# Nanobody variants against a glutathione-dependent formaldehyde-activating protein

A surface that mixes charged side chains, hydrophobic patches and exposed backbone poses an awkward problem: a binder has to cover the nonpolar parts while replacing the hydrogen bonds that the polar parts make with water. The site studied here, on a glutathione-dependent formaldehyde-activating protein from Alphaproteobacteria, was such a surface. Nothing was measured at the bench; every structure and outcome was a computational prediction.

Target sequence: MFDEAERRGGCLCGAIRYRLLTEPYDAGYCHCRMCQLSSGAPATVFATVPRADFLLEKGDLVCRRSSDIGERWFCGDCGTPIAMVVDHAPDEIDFTVVTLDDSIDLPPRFHIWRESRIGWFDTIDALPRHERSRPQTGSPMHDAMAKRHPIHAG

Starting nanobody (VHH): EVQLLESGGGLVQPGGSLRLSCAASGFTFEFYSMSWVRQAPGKGPEWVSGISPKRGVAYYAASVKGRFTISRDNSKNTLYLQMNSLRAEDTAVYYCARHEIGTSIENLDPRGQGTLVTVSS

In silico complex, binder last:
Amino acid sequence: MFDEAERRGGCLCGAIRYRLLTEPYDAGYCHCRMCQLSSGAPATVFATVPRADFLLEKGDLVCRRSSDIGERWFCGDCGTPIAMVVDHAPDEIDFTVVTLDDSIDLPPRFHIWRESRIGWFDTIDALPRHERSRPQTGSPMHDAMAKRHPIHAG
Amino acid sequence: EVQLLESGGGLVQPGGSLRLSCAASGFTFEFYSMSWVRQAPGKGPEWVSGISPKRGVAYYAASVKGRFTISRDNSKNTLYLQMNSLRAEDTAVYYCARHEIGTSIENLDPRGQGTLVTVSS
Repeated sequence: MFDEAERRGGCLCGAIRYRLLTEPYDAGYCHCRMCQLSSGAPATVFATVPRADFLLEKGDLVCRRSSDIGERWFCGDCGTPIAMVVDHAPDEIDFTVVTLDDSIDLPPRFHIWRESRIGWFDTIDALPRHERSRPQTGSPMHDAMAKRHPIHAG
Repeated sequence: EVQLLESGGGLVQPGGSLRLSCAASGFTFEFYSMSWVRQAPGKGPEWVSGISPKRGVAYYAASVKGRFTISRDNSKNTLYLQMNSLRAEDTAVYYCARHEIGTSIENLDPRGQGTLVTVSS
């Protein structure tokens, strides 16, 4: 049962602390180019909560419009990427799973944006793999936005 | 512009109860998380309780959990705090605050004058 035992996390330097008020859903690997550039990693593991259920307990995040589809939220002191909010789904927030204090029981359940996958990076699993966004998680408008998801040439 | 007007404070004996109200205007109230923050004389602000939009999931500081109940009436743009089993340490000016993007609950910026709650024999 979900109760007072809410999940907590934060950044590398400790300036940012957050708490999830509800159980996260849709944990997955994102291989998109924007996730690669924002994290410096070949893929990011993220999960979702309703935006209001991402409770920032300590510190203030830097919120930057890093693309024409949304914002990236990160610690201004140490750079740790914490979350992303996309314009198409403004009531949700996607947070970086590994910034939780304990993420062992929140494993990714799928891969998205494999069309941008770094060729030398893959995982050994049988999870569903999508070239772009997952059809079963979005509306027709959500899928249309994902198809227009630009890869920044920088 | 965002306006928040707190009311319902007063003098009460230990063990008593009060219900605070916060009238909100200038924004779409039901889309925002809201909180109560209090400031005791000579101390910094202390977050008390918050409530999410729509579903109204309530959450509390350890010091008030089980004694205080936060609620909202989205049709009236009003936030409430029912305070029961009041103690002397609950004496403070109480403010409501709208949550802001990227701002932690420790850094919420109350906009109103607040309402004074005094718990004394």

Residues are numbered sequentially along each chain, without an antibody numbering scheme. Each mutant was compared with its parent, the best design up to that point.

## 1. E106R

E106R made a far poorer predicted binder and was dropped. In the parent, E106 of CDR3 lay against target K58 and hydrogen-bonded to the backbone of target G59. The mutant could not be placed reliably on the target. Reversing the charge beside a lysine plausibly turned attraction into repulsion.

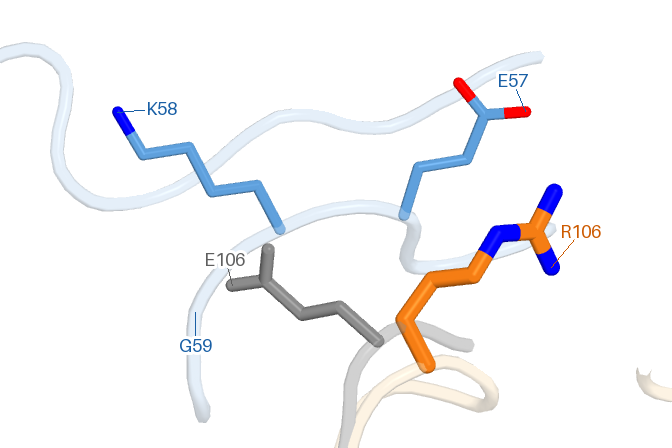
E106R, with the old side chain in gray, the new one in orange, and target E57, K58 and G59 in blue. In every panel, a dashed line is a polar contact in that particular model; the description keeps to bonds found in a majority of the models.

## 2. N107Y

With N107Y, the nanobody was a much poorer predicted binder, so the parent stayed. N107 in CDR3 had rested against target D60 and hydrogen-bonded to it, whereas tyrosine gave no dependable complex. A short amide suits a nearby carboxylate, and the bulky ring probably could not reproduce that geometry.

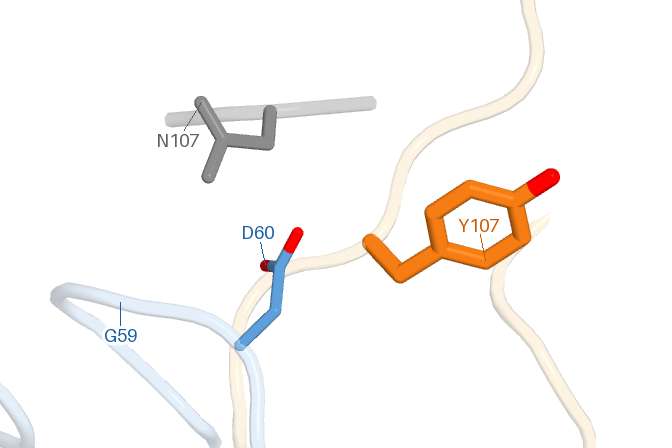
N107Y overlaid on the parent's pose, with target G59 and D60.

## 3. K54G

The K54G mutant was about level with the parent as a predicted binder and was not kept. Neither lysine nor glycine at this CDR2 position made lasting contact with the target. Elsewhere, binder T103 gained a contact with target D60, while binder I101 lost its contact with target R51. The lysine side chain appeared to contribute little.

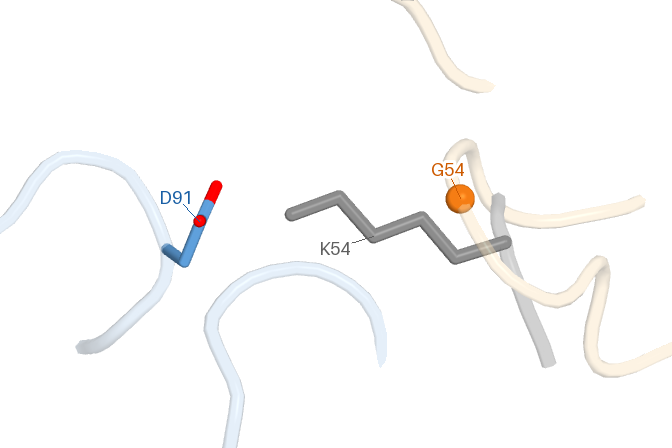
K54G, shown with target D91.

## 4. S52M

S52M was rejected as a far poorer predicted binder. S52 in CDR2 had only grazed A52 and D53 on a target helix, and with methionine the binding mode became uncertain. The serine may have occupied a space too tight for a long side chain.

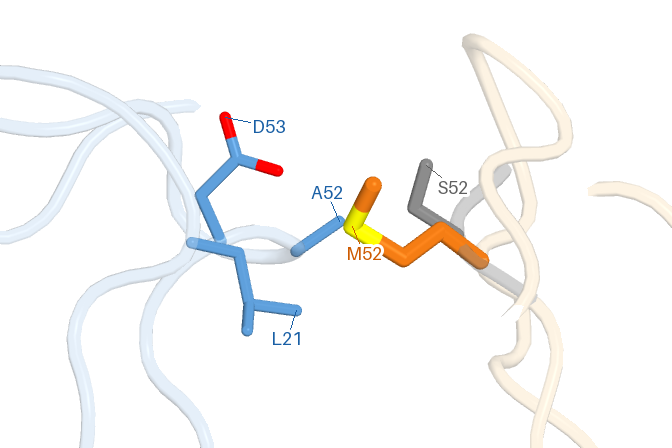
S52M, shown with target L21, A52 and D53.

## 5. R55K+G102D

Together, R55K+G102D gave a much poorer predicted binder, and neither was retained. R55 in CDR2 had brushed target T22 and D53, while G102 in CDR3 hydrogen-bonded to target L61, backbone to backbone. No trustworthy arrangement emerged for the mutant. Aspartate may have crowded that pairing or disfavored a conformation open to glycine, though the mutations were not separated.

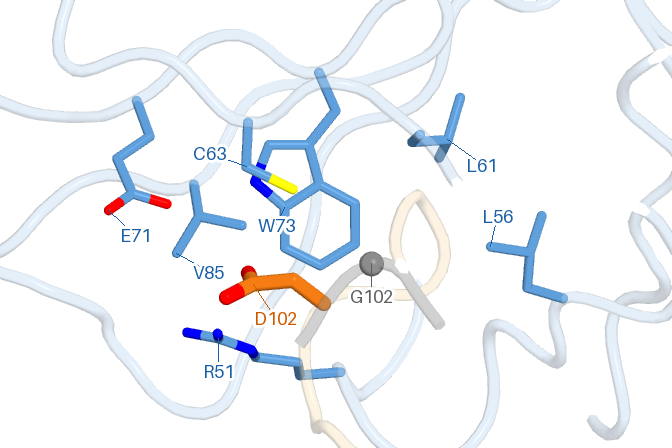
G102D overlaid on the parent's pose, with target residues including R51, L56, L61 and W73.

## 6. P53Q+I105H

P53Q+I105H left the parent in place, being a far poorer predicted binder. P53 in CDR2 had sat against target A52. I105 in CDR3 had paired its backbone with that of target L56 and leaned on target E57. The mutant's placement was unreliable. Either larger, more polar replacement could have disturbed the fit.

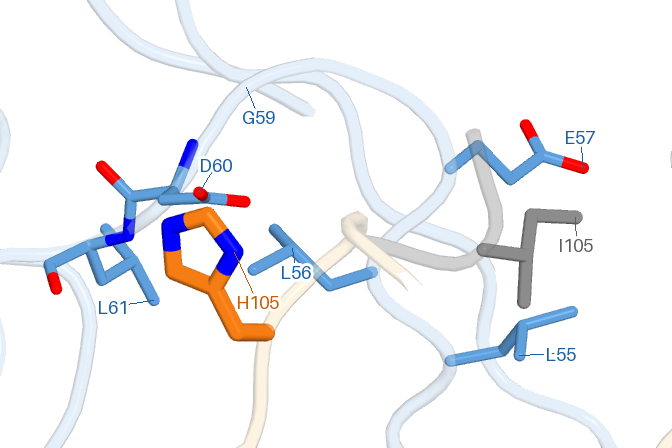
I105H overlaid on the parent's pose, with target residues including L55, L56 and E57.

## 7. S104K

S104K produced a much poorer predicted binder and was discarded. S104 in CDR3 had nestled against target L56, E57, K58 and G59. It hydrogen-bonded to the backbone of target G59 and engaged target D60 through both its side chain and its backbone. Lysine left no well-defined complex. Although its charge might suit the nearby acids, it was probably too long for this niche.

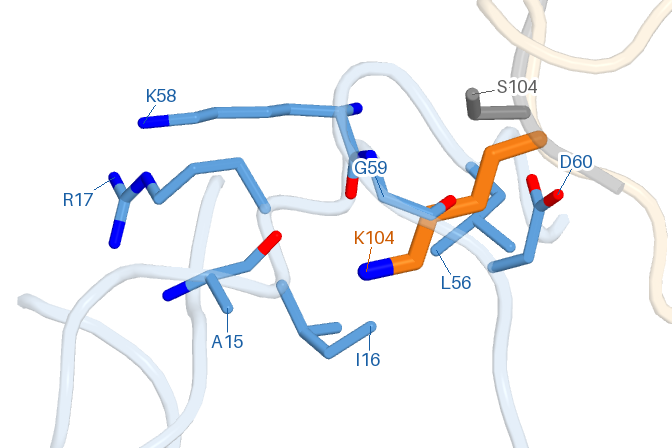
S104K overlaid on the parent's pose, with target residues including L56, K58, G59 and D60.

## 8. Y59R+I105E

The Y59R+I105E mutant was a far poorer predicted binder and went no further. Y59 in CDR2 had covered target L21 and L55, and binder I105 had lain along target L56 and E57. The new contacts could not be established. Arginine beside leucines and glutamate beside another glutamate both looked unfavorable, but their shares of the loss were unknown.

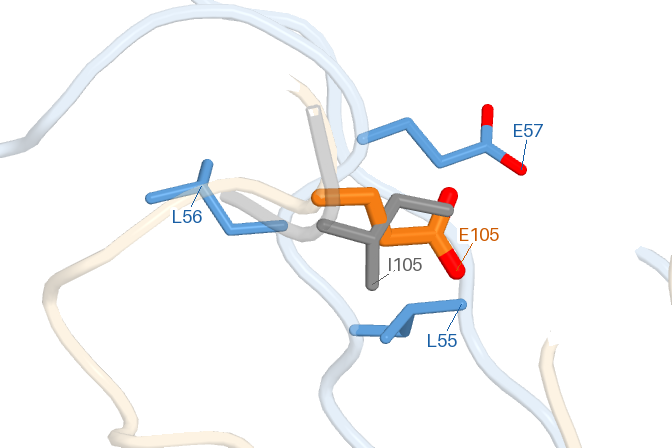
I105E, shown with target L55, L56 and E57.

## 9. Y59F+S104M

Combining Y59F+S104M yielded a much poorer predicted binder, and the parent was kept. No reliable pose remained. Phenylalanine preserved the ring that had met target L21 and L55, whereas methionine removed the hydroxyl beside target G59 and D60 and added bulk. Given S104K, S104M was the likelier cause, although a cost from Y59F could not be excluded.

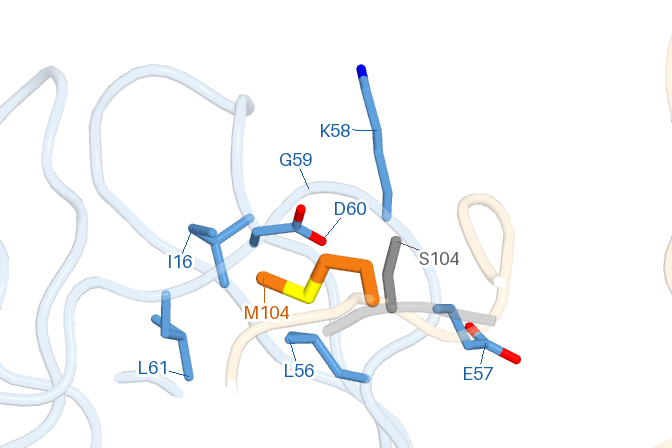
S104M overlaid on the parent's pose, with target I16 and L56 through L61.

## 10. S104L

S104L was a far poorer predicted binder and was set aside. Leucine could not supply serine's side-chain hydrogen bonding at the target's G59–D60 loop, and the nanobody found no convincing position. Lysine, methionine and leucine were all larger than serine and lacked its hydroxyl, suggesting a need for a small polar residue.

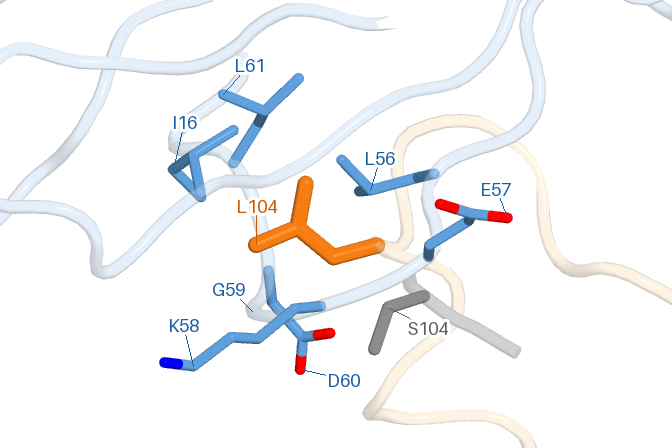
S104L overlaid on the parent's pose, with target I16 and L56 through L61.

## 11. H99Y+T103A

H99Y+T103A resulted in a much poorer predicted binder and was not adopted. These CDR3 residues had made only glancing contacts, H99 with target L55 and T103 with target L56 and D60. Such light contacts did not explain why the mutant lacked a settled pose. One or both residues may have helped to shape the loop.

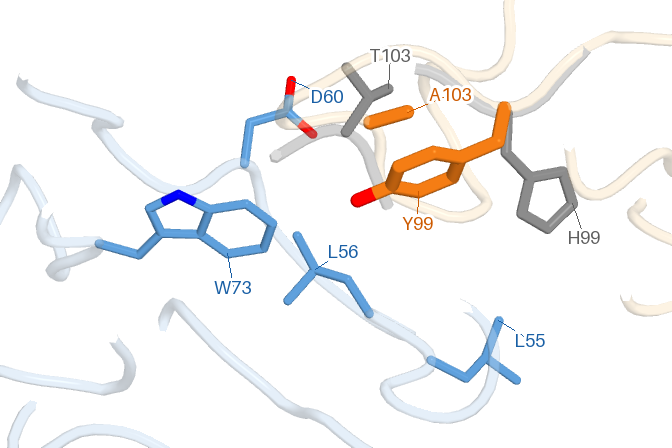
H99Y+T103A overlaid on the parent's pose, with target L55, L56, D60 and W73.

## 12. F31K

F31K made a better predicted binder and became the new parent. Neither residue at this CDR1 position touched the target consistently, so direct contacts did not account for the gain. One possibility was a longer-range attraction between lysine and the target's acidic residues.

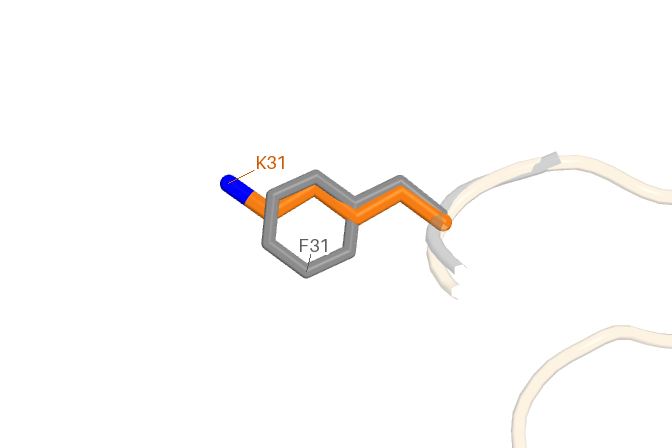
F31K, with no target residue close enough to be drawn.

## 13. Y59L+I101N

Adding Y59L+I101N to the F31K parent gave a far poorer predicted binder, and both were dropped. Binder Y59 had lain over target L21 and L55, and I101 in CDR3 against target R51 and W73. The mutant complex was too uncertain to interpret. Losing the broad ring or placing a polar amide beside tryptophan could each have cost nonpolar packing.

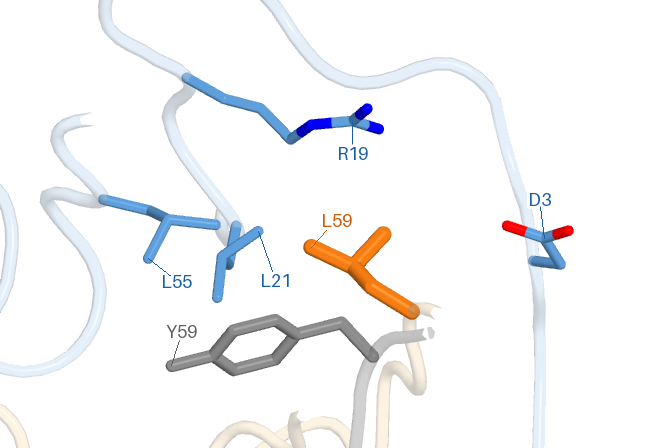
Y59L, shown with target D3, R19, L21 and L55.

## 14. S33A

The S33A mutant was a much poorer predicted binder, so F31K remained the parent. S33 in CDR1 had skimmed target A52, and alanine made no persistent contact. Binder S104 gained a backbone-to-backbone hydrogen bond with target G59. These small changes did not explain so large a loss.

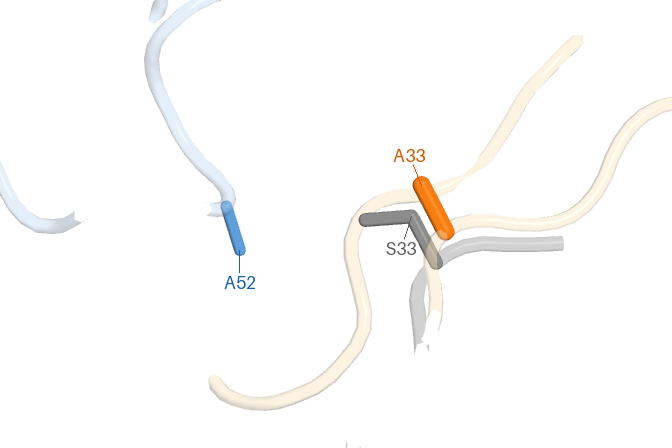
S33A, shown with target A52.

## 15. S33A+P53G

S33A+P53G gave a far better predicted binder, and both were carried forward with F31K. Binder A33 now sat against target A52, which serine had only skimmed, while binder G53 barely reached the same residue, on which proline had rested. Binder K31 gained contact with target D91 and binder I101 with target V85, although binder S104 lost its hydrogen bond to the backbone of target G59.

Since S33A alone was harmful, P53G made the difference in that background. Removing the proline ring may have let the target helix settle against the alanine. P53G was never tested alone, so whether it needed S33A remained open.

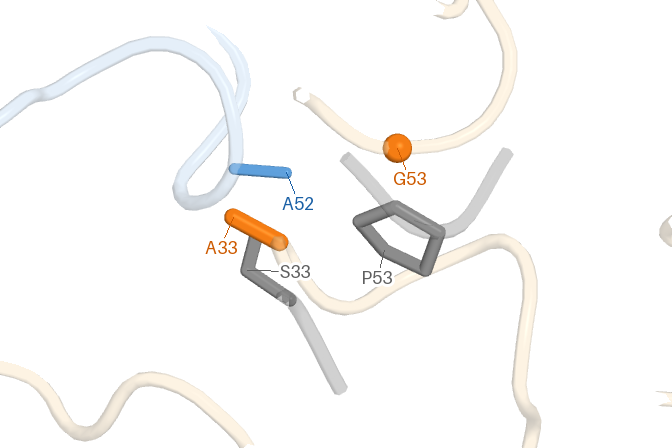
S33A+P53G, shown with target A52.

## The best design

The best design carried F31K+S33A+P53G and was a far better predicted binder than the start, with a confidently modelled interface.

Final sequence: EVQLLESGGGLVQPGGSLRLSCAASGFTFEKYAMSWVRQAPGKGPEWVSGISGKRGVAYYAASVKGRFTISRDNSKNTLYLQMNSLRAEDTAVYYCARHEIGTSIENLDPRGQGTLVTVSS

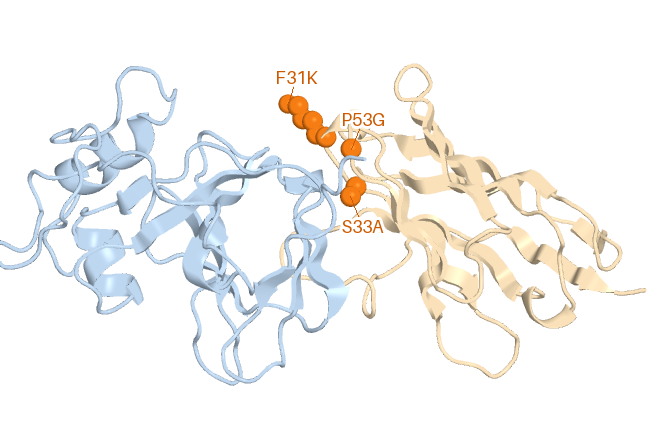
The whole final complex, with the target in pale blue, the binder in pale orange and side chains that differ from the start as orange spheres.

## What this target wants from a binder

The predictions favored a CDR3 that followed the target from L56 to L61, held by backbone hydrogen bonds from binder G102 and I105. Along this stretch they preferred a small hydroxyl at binder 104, an acid at binder 106 beside target K58, and a compact amide at binder 107 for target D60.

Nonpolar contact came from binder I101 on target R51, W73 and V85, and from aromatic binder Y59 on target L21 and L55, although both positions were varied only in double mutants. Around target A52, the favored combination was small: binder A33 and G53, with S52 retained. In the final model, binder K31 and R55 formed salt bridges with target D91 and E4, respectively.

The predictions argued against bulky side chains at binder 52, 104 and 107, arginine at binder 106, and alanine at binder 33 while proline remained at 53.